User: What surface of the target does this binder cover?

Model: The target is a Deinococcus endonuclease NucS domain-containing protein, possibly just one domain. The nanobody covers a helix, the following loop and strand, and the end of another helix.

User: Here are the sequences.

Target: MGLYAQDADGNYVVVELKRNNATQEAVHQLSRYVEAMSNTLPITARVRGILAAPGITRPAALSLERAGLEFREMQALPSARVTAAQPTLF

Starting nanobody: QVQLQESGGGLVQPGGSLRLSCAASGDTSRLRGVGWYRQSPGKQRELVATINAIGRTDHVYSVKGRFTISRENAKNAWYLQMNSLKPEDTGVYYCHAVTFGHRESWGQGTQVTVSS

A model of the two together, with the target as the first chain:
Amino acid sequence: MGLYAQDADGNYVVVELKRNNATQEAVHQLSRYVEAMSNTLPITARVRGILAAPGITRPAALSLERAGLEFREMQALPSARVTAAQPTLF
Amino acid sequence: QVQLQESGGGLVQPGGSLRLSCAASGDTSRLRGVGWYRQSPGKQRELVATINAIGRTDHVYSVKGRFTISRENAKNAWYLQMNSLKPEDTGVYYCHAVTFGHRESWGQGTQVTVSS
């Protein structure tokens, strides 16, 4: 599930949320979203990509770093209590 | 890593023209776009123009109508056509490349001098 936000410094942020450990496919998916967003903005605008998941495979972590994207470890969320919250940055 | 090489600077009279070139080598597969910056003595480096991967250009107000950034994809080369040059355009012009992974590269700079 992908989310769009800005961080405290005004950078554009694309977040890809995974309920299970992230794989290389998740990295490719996030990369495509980040590139699409970047092409709608001036090249002076910073665009971050964050992959958020309970864990990440080693091949995926290497791919993420090579693509200049970030990983954020997240525990599985309780389903009922978190559905009312607005998406925010980690 | 992207390496950049500028060329085309020189001495020109007010009202004259120059064309700057920037050639990119190395891993250009994730190149997001290119910009030209300039720095006059005693001043901060300032943006002049940008072009992104889909060809969208932006120029700062002080050079609009006089400077044009452009790209030749087949050669990984970018240009800054500078017309109606003024003494205040004098400075070192730098090519700047940005990749989708937030990595950036700068060229060594090329001197442009607009003087009688």
């Amino acid at each position: 599930m992908g989310l769009y936000a800005q961080d405290a410094d005004g950078n554009y942020v694309v977040v890809e949320l995974k309920r299970n450990n992230a794989t290389q496919e998740a990295v490719h998916q996030l990369s495509r979203y980040v590139e699409a967003m970047s092409n709608t903005l001036p090249i002076t605008a910073r665009v971050r990509g964050i992959l958020a998941a309970p864990g990440i495979t080693r091949p995926a972590a290497l791919s993420l770093e090579r693509a200049g994207l970030e990983f954020r470890e997240m525990q599985a969320l309780p389903s009922a209590r978190v559905t009312a919250a607005q998406p925010t940055l980690f | 890593q992207v390496q950049l090489q500028e060329s085309g600077g020189g001495l020109v009279q007010p009202g004259g023209s120059l064309r700057l070139s920037c050639a990119a080598s190395g891993d250009t597969s994730r190149l997001r776009g290119v910009g030209w910056y300039r720095q006059s003595p005693g001043k901060q480096r300032e943006l002049v123009a940008t072009i992104n991967a889909i060809g969208r250009t932006d120029h700062v107000y002080s050079v609009k109508g006089r400077f044009t950034i452009s790209r030749e994809n087949a050669k990984n080369a970018w240009y800054l056509q500078m017309n109606s040059l003024k003494p205040e355009d004098t400075g070192v012009y730098y090519c700047h490349a940005v990749t989708f992974g937030h990595r950036e590269s700068w060229g060594q700079g090329t001197q442009v001098t607009v003087s009688s």

How should I read the results?

Model: Every structure and binding outcome is a computed prediction, not a measurement. Numbering is sequential along each chain, without an antibody scheme. Mutations are always in the binder, and each trial builds on the running best.

User: In CDR1, R30 forms a salt bridge with target E35 and touches A67, hydrogen-bonding to its backbone. Is R30K predicted to bind more strongly?

Model: No, it appears comparable, so the starting design stays. Lysine loses A67 but keeps the salt bridge, suggesting that charge matters more here.

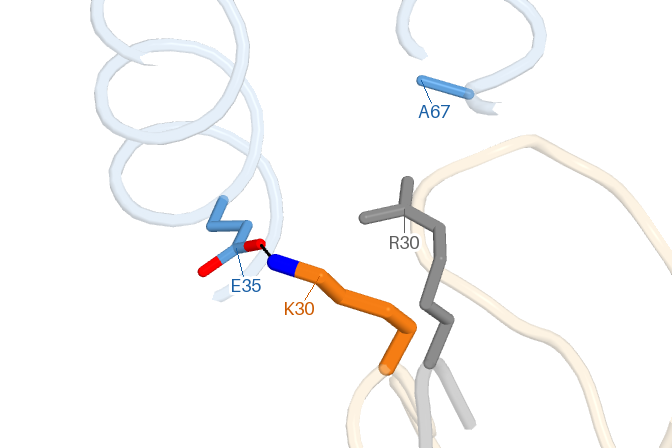
R30K near target E35 and A67, with the old side chain gray, the new one orange and target residues blue. Here and below, any dashes link polar atoms that lie close in one sampled model; the text follows the consensus of the predictions, so the two can differ.

User: Also in CDR1, R32 rests against target S38 and I43 and hydrogen-bonds to the P42 and A45 backbone, while G33 grazes I43. Explain what R32M with G33L does.

Model: The pair greatly impairs predicted binding, leaving no reliable pose. Methionine cannot donate arginine's hydrogen bonds and leucine may crowd the loop; either could be responsible.

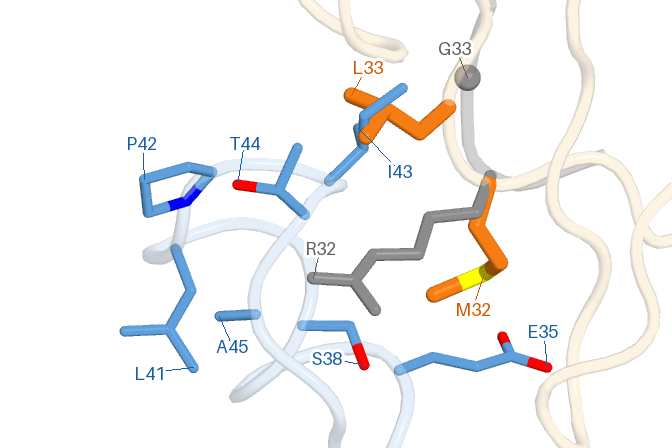
R32M and G33L laid onto the earlier pose, near target S38, P42, I43 and A45.

User: Sort R32G, at that same loop-binding arginine, as stronger, weaker or unchanged.

Model: Weaker, by prediction. Glycine makes no lasting contact, and a new hydrogen bond from binder R103 to the target's E65 backbone apparently cannot compensate.

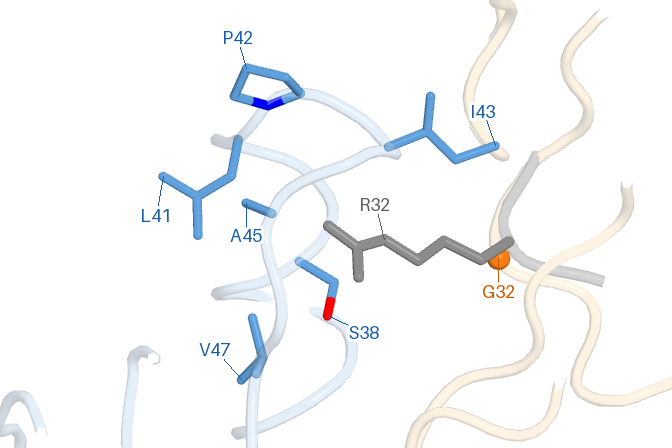
R32G near target S38, P42, I43 and A45.

User: G33 and CDR2's I51 both brush target I43. My colleague thinks G33L with I51L binds more poorly. True?

Model: Yes, far more poorly in the model, with no dependable placement. Both pairs containing G33L fare badly, hinting at crowding, though neither isolates it.

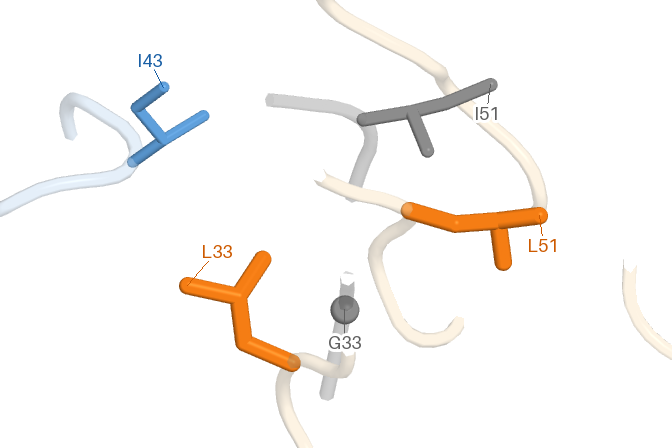
G33L and I51L near target I43.

User: R30 pairs with target E35, and CDR3's F100 lies against E35 and S38. Is R30N with F100W predicted to bind more strongly?

Model: No, it appears weaker, and its pose is uncertain. The lost charge, the larger ring or both could explain that.

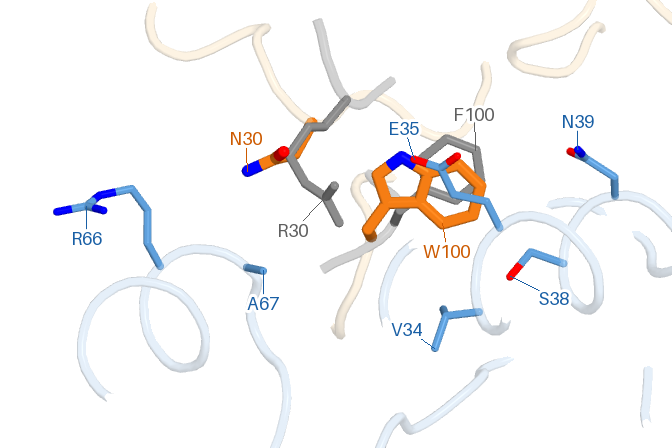
R30N and F100W near target E35, S38, N39 and A67.

User: G33 skims target I43, and CDR2's I54 leans on N39. What does G33K with I54E do?

Model: It sharply impairs modelled binding, with no trustworthy pose. Both mutations put charges at uncharged contacts, which may be costly.

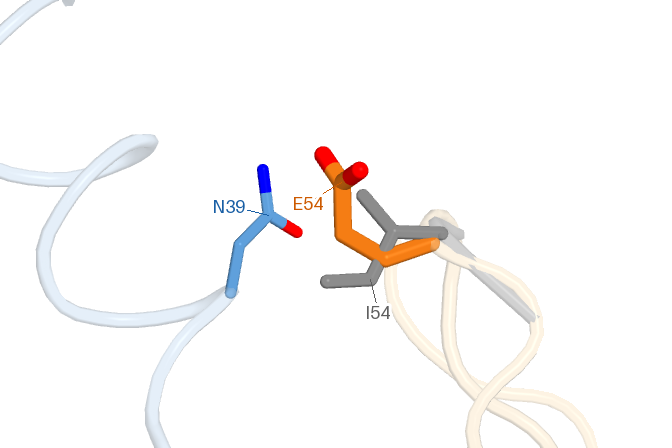
I54E laid onto the earlier pose, near target N39.

User: R30 bridges to target E35, while CDR2's N52 lightly touches N39, L41 and I43. Where would you sort R30L with N52D?

Model: Among the predicted weaker binders, with placement unresolved. Leucine cannot form the salt bridge, though the added aspartate may also contribute.

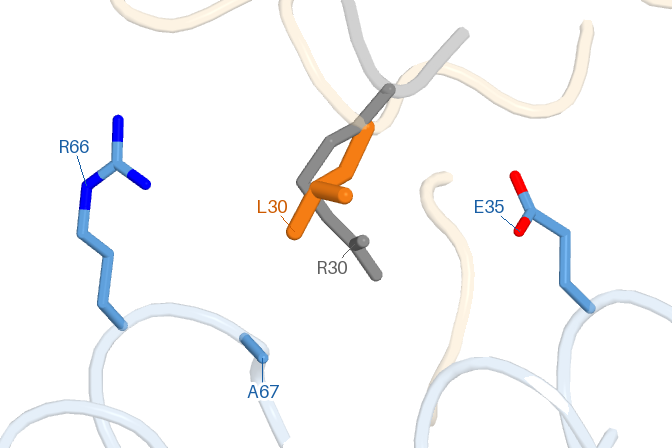
R30L near target E35, R66 and A67.

User: CDR2's R56 grazes target T40, and F100 rests on E35 and S38. Is my colleague right that R56I with F100Y binds more poorly?

Model: No, it is predicted to bind more strongly and becomes the running best. I56 has no persistent contact. Y100 keeps the ring's packing and adds contact and a hydrogen bond with target N39. The hydroxyl is a plausible cause, but the mutations are not separated.

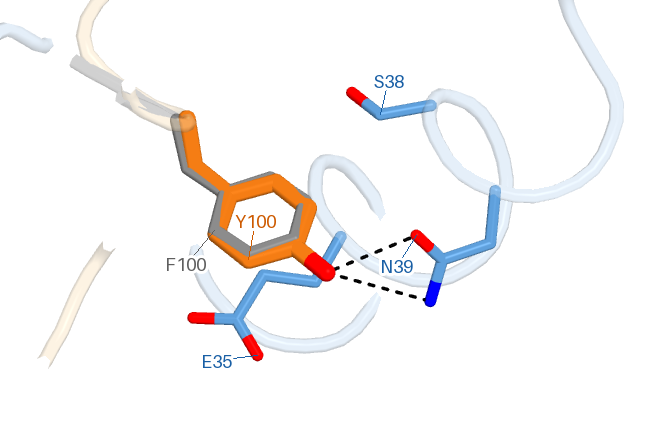
F100Y near target E35, S38 and N39.

User: R32 now bonds to the backbone of target S38, P42 and A45, and I54 just brushes N39. Is R32S with I54F predicted to be stronger?

Model: No, it appears much weaker, without a credible pose. Serine probably lacks arginine's reach, and phenylalanine's bulk may add trouble.

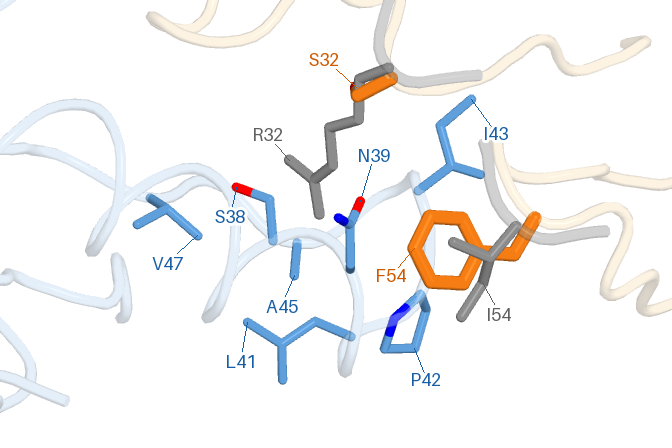
R32S and I54F near target S38, N39, P42, I43 and A45.

User: CDR1's T28 has no steady target contact. Explain the effect of T28I.

Model: It leaves predicted binding essentially unchanged and is not kept. Isoleucine also stays clear of the target, probably explaining the tolerance.

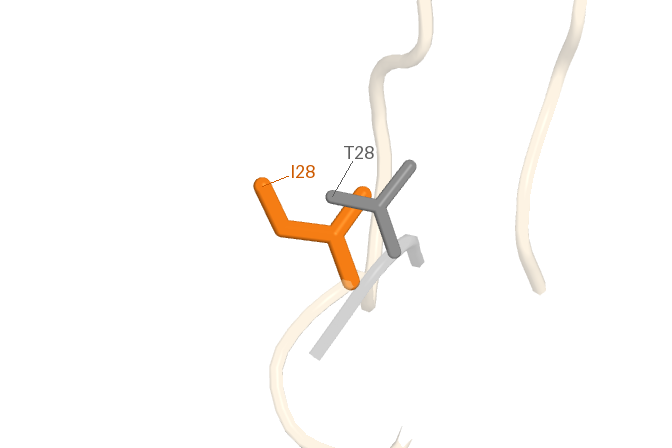
T28I, with no target residue close enough to draw.

User: N52 now hydrogen-bonds to the backbone of target N39, and Y100 also bonds to N39. Sort N52F with Y100F.

Model: A far weaker binder computationally, with no settled pose. Neither phenylalanine can make those bonds. The starting design accommodates F100, so N52F is a suspect, though untested alone.

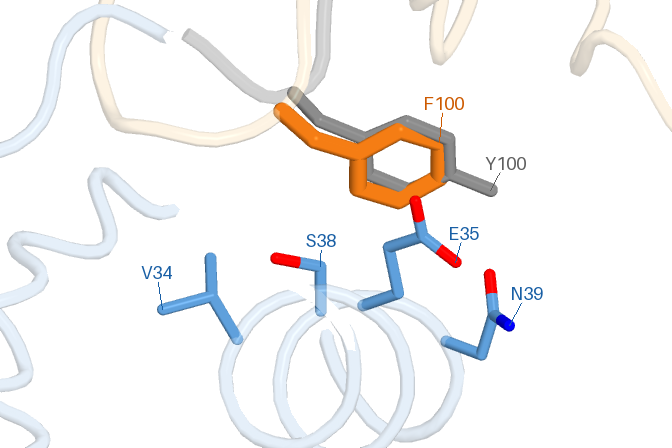
Y100F near target E35, S38 and N39.

User: The binder's G35, in CDR1, grazes target I43. My colleague expects G35D to bind more poorly. Do you agree?

Model: Yes, the prediction is much poorer and the pose unreliable. A charged side chain probably fits badly beside hydrophobic I43.

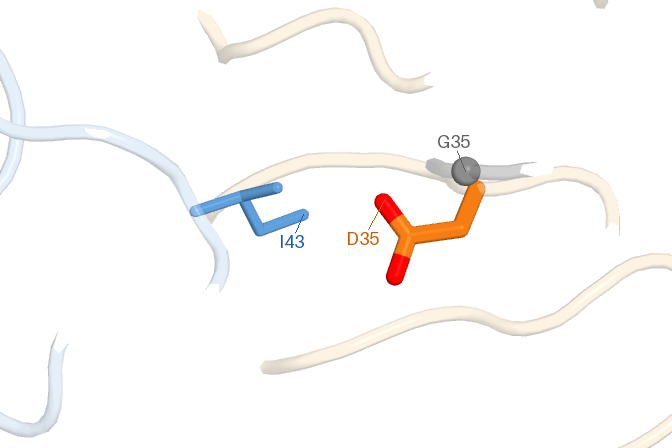
Binder G35D near target I43.

User: CDR3's G101 lightly touches target A67 and G68. Is G101A predicted to bind more strongly?

Model: Yes, and it becomes the running best. A101 nestles against A67, although binder R30 loses its bond to A67 and H102 its packing against target V47. The methyl may fill a small gap or stiffen the loop.

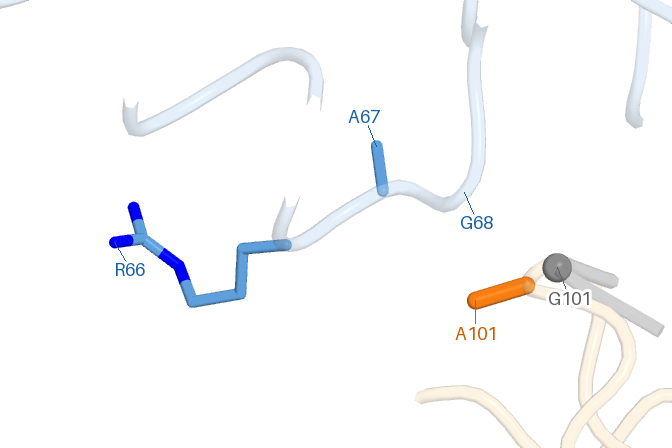
G101A near target R66, A67 and G68.

User: Y100 covers target E35, S38 and N39, hydrogen-bonding to N39. What does Y100R do?

Model: It severely impairs predicted binding, and no convincing pose emerges. Despite the acidic E35, this spot seems to prefer a ring.

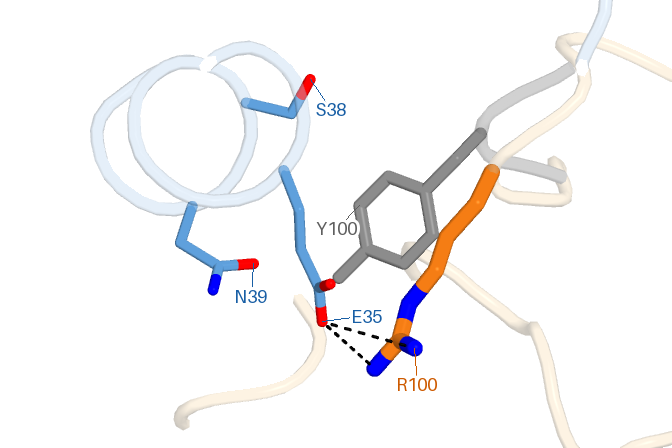
Y100R near target E35, S38 and N39.

User: And which bin takes Y100K, replacing that same ring on the helix?

Model: Weaker by a wide margin, in the model. K100 forms a salt bridge with target E35, and binder V98 meets I43, but tyrosine's contacts and A101's packing vanish. A charge pair apparently cannot replace that fit.

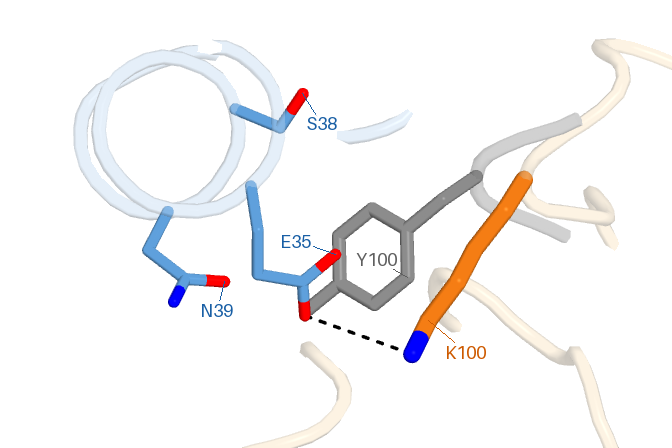
Y100K near target E35, S38 and N39.

User: G33 still skims target I43. Does G33S bind more poorly, as my colleague thinks?

Model: Yes, according to the prediction. Serine also only grazes I43. Binder R30 and R32 gain bonds to the A67 and S38 backbone respectively, but R32 loses its packing on I43 and A101 on A67. Even a small side chain seems to shift the fit.

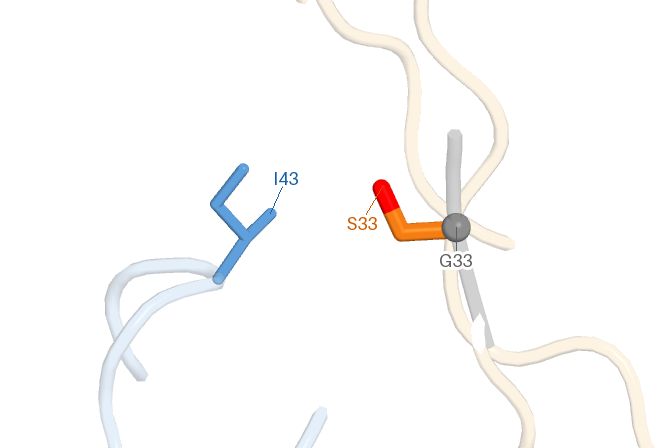
G33S near target I43.

User: R32 lies against target S38 and I43 and bonds to P42 and A45. Is R32P predicted to be stronger?

Model: No, it appears far weaker, with no reliable placement. Proline removes those hydrogen-bond donors and may distort CDR1.

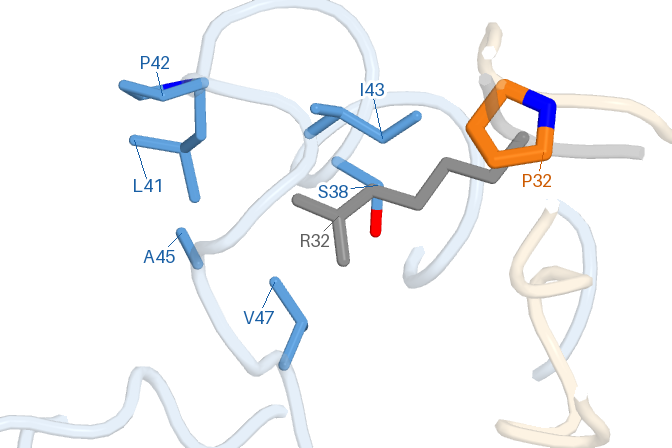
R32P near target S38, P42, I43 and A45.

User: CDR3's H102 sits against target R46 and hydrogen-bonds to the V47 backbone. Explain what H102N does.

Model: It enhances predicted binding and becomes the running best. Asparagine keeps the same contacts, so they do not explain the gain.

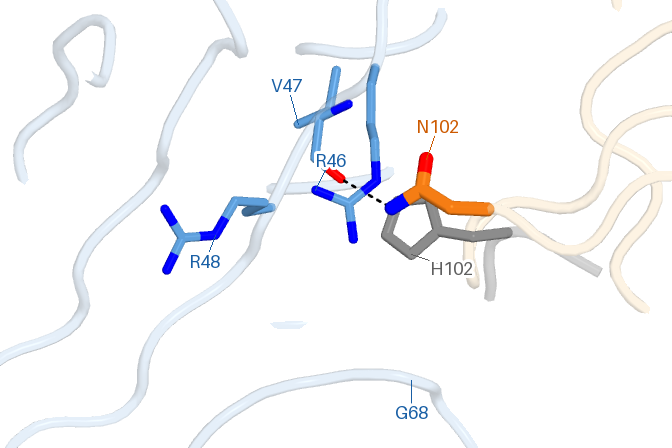
H102N near target R46, V47, R48 and G68.

User: CDR2's T57 has no lasting target contact. How would you sort T57E?

Model: No real change is predicted, so it is not kept. Glutamate likewise makes no steady contact.

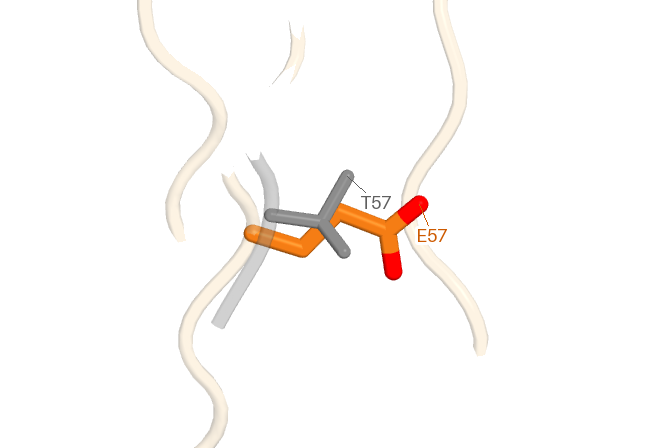
T57E, with no target residue close enough to draw.

User: Which design is best overall?

Model: The one carrying R56I, F100Y, G101A and H102N. It is predicted to bind far better than the start, with a confidently modelled interface.

Final nanobody: QVQLQESGGGLVQPGGSLRLSCAASGDTSRLRGVGWYRQSPGKQRELVATINAIGITDHVYSVKGRFTISRENAKNAWYLQMNSLKPEDTGVYYCHAVTYANRESWGQGTQVTVSS

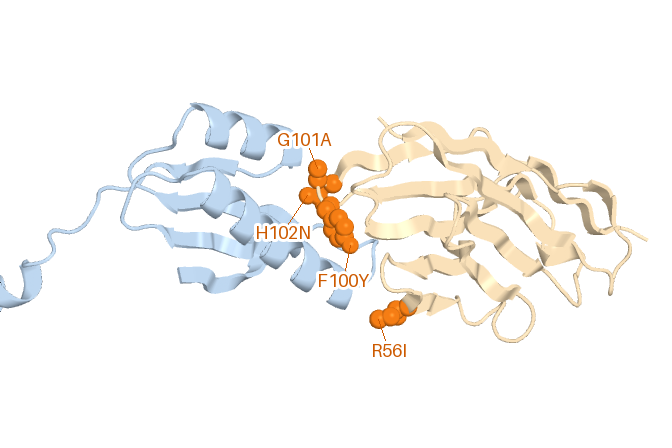
The final complex, with the target pale blue, the binder pale orange and side chains that differ from the start as orange spheres.

User: What does this target want from a binder?

Model: The predictions favor arginine at binder position 32, reaching the backbone of target S38, P42 and A45, and a positive charge at 30 facing E35. They favor tyrosine at 100, lying along the target helix and bonding to N39, alanine at 101 near A67, and asparagine at 102 against R46 and V47. Binder T50 against target I43, N52 and I54 at N39, and R103 at E65 complete the interface, though their individual worth is untested.

They disfavor replacing R32, swapping the ring at 100 for lysine or arginine, and adding side chains beside target I43, where binder positions 33 and 35 do best as glycine among the residues tried. Changes at 28 and 57, away from the contact surface, offer no predicted benefit.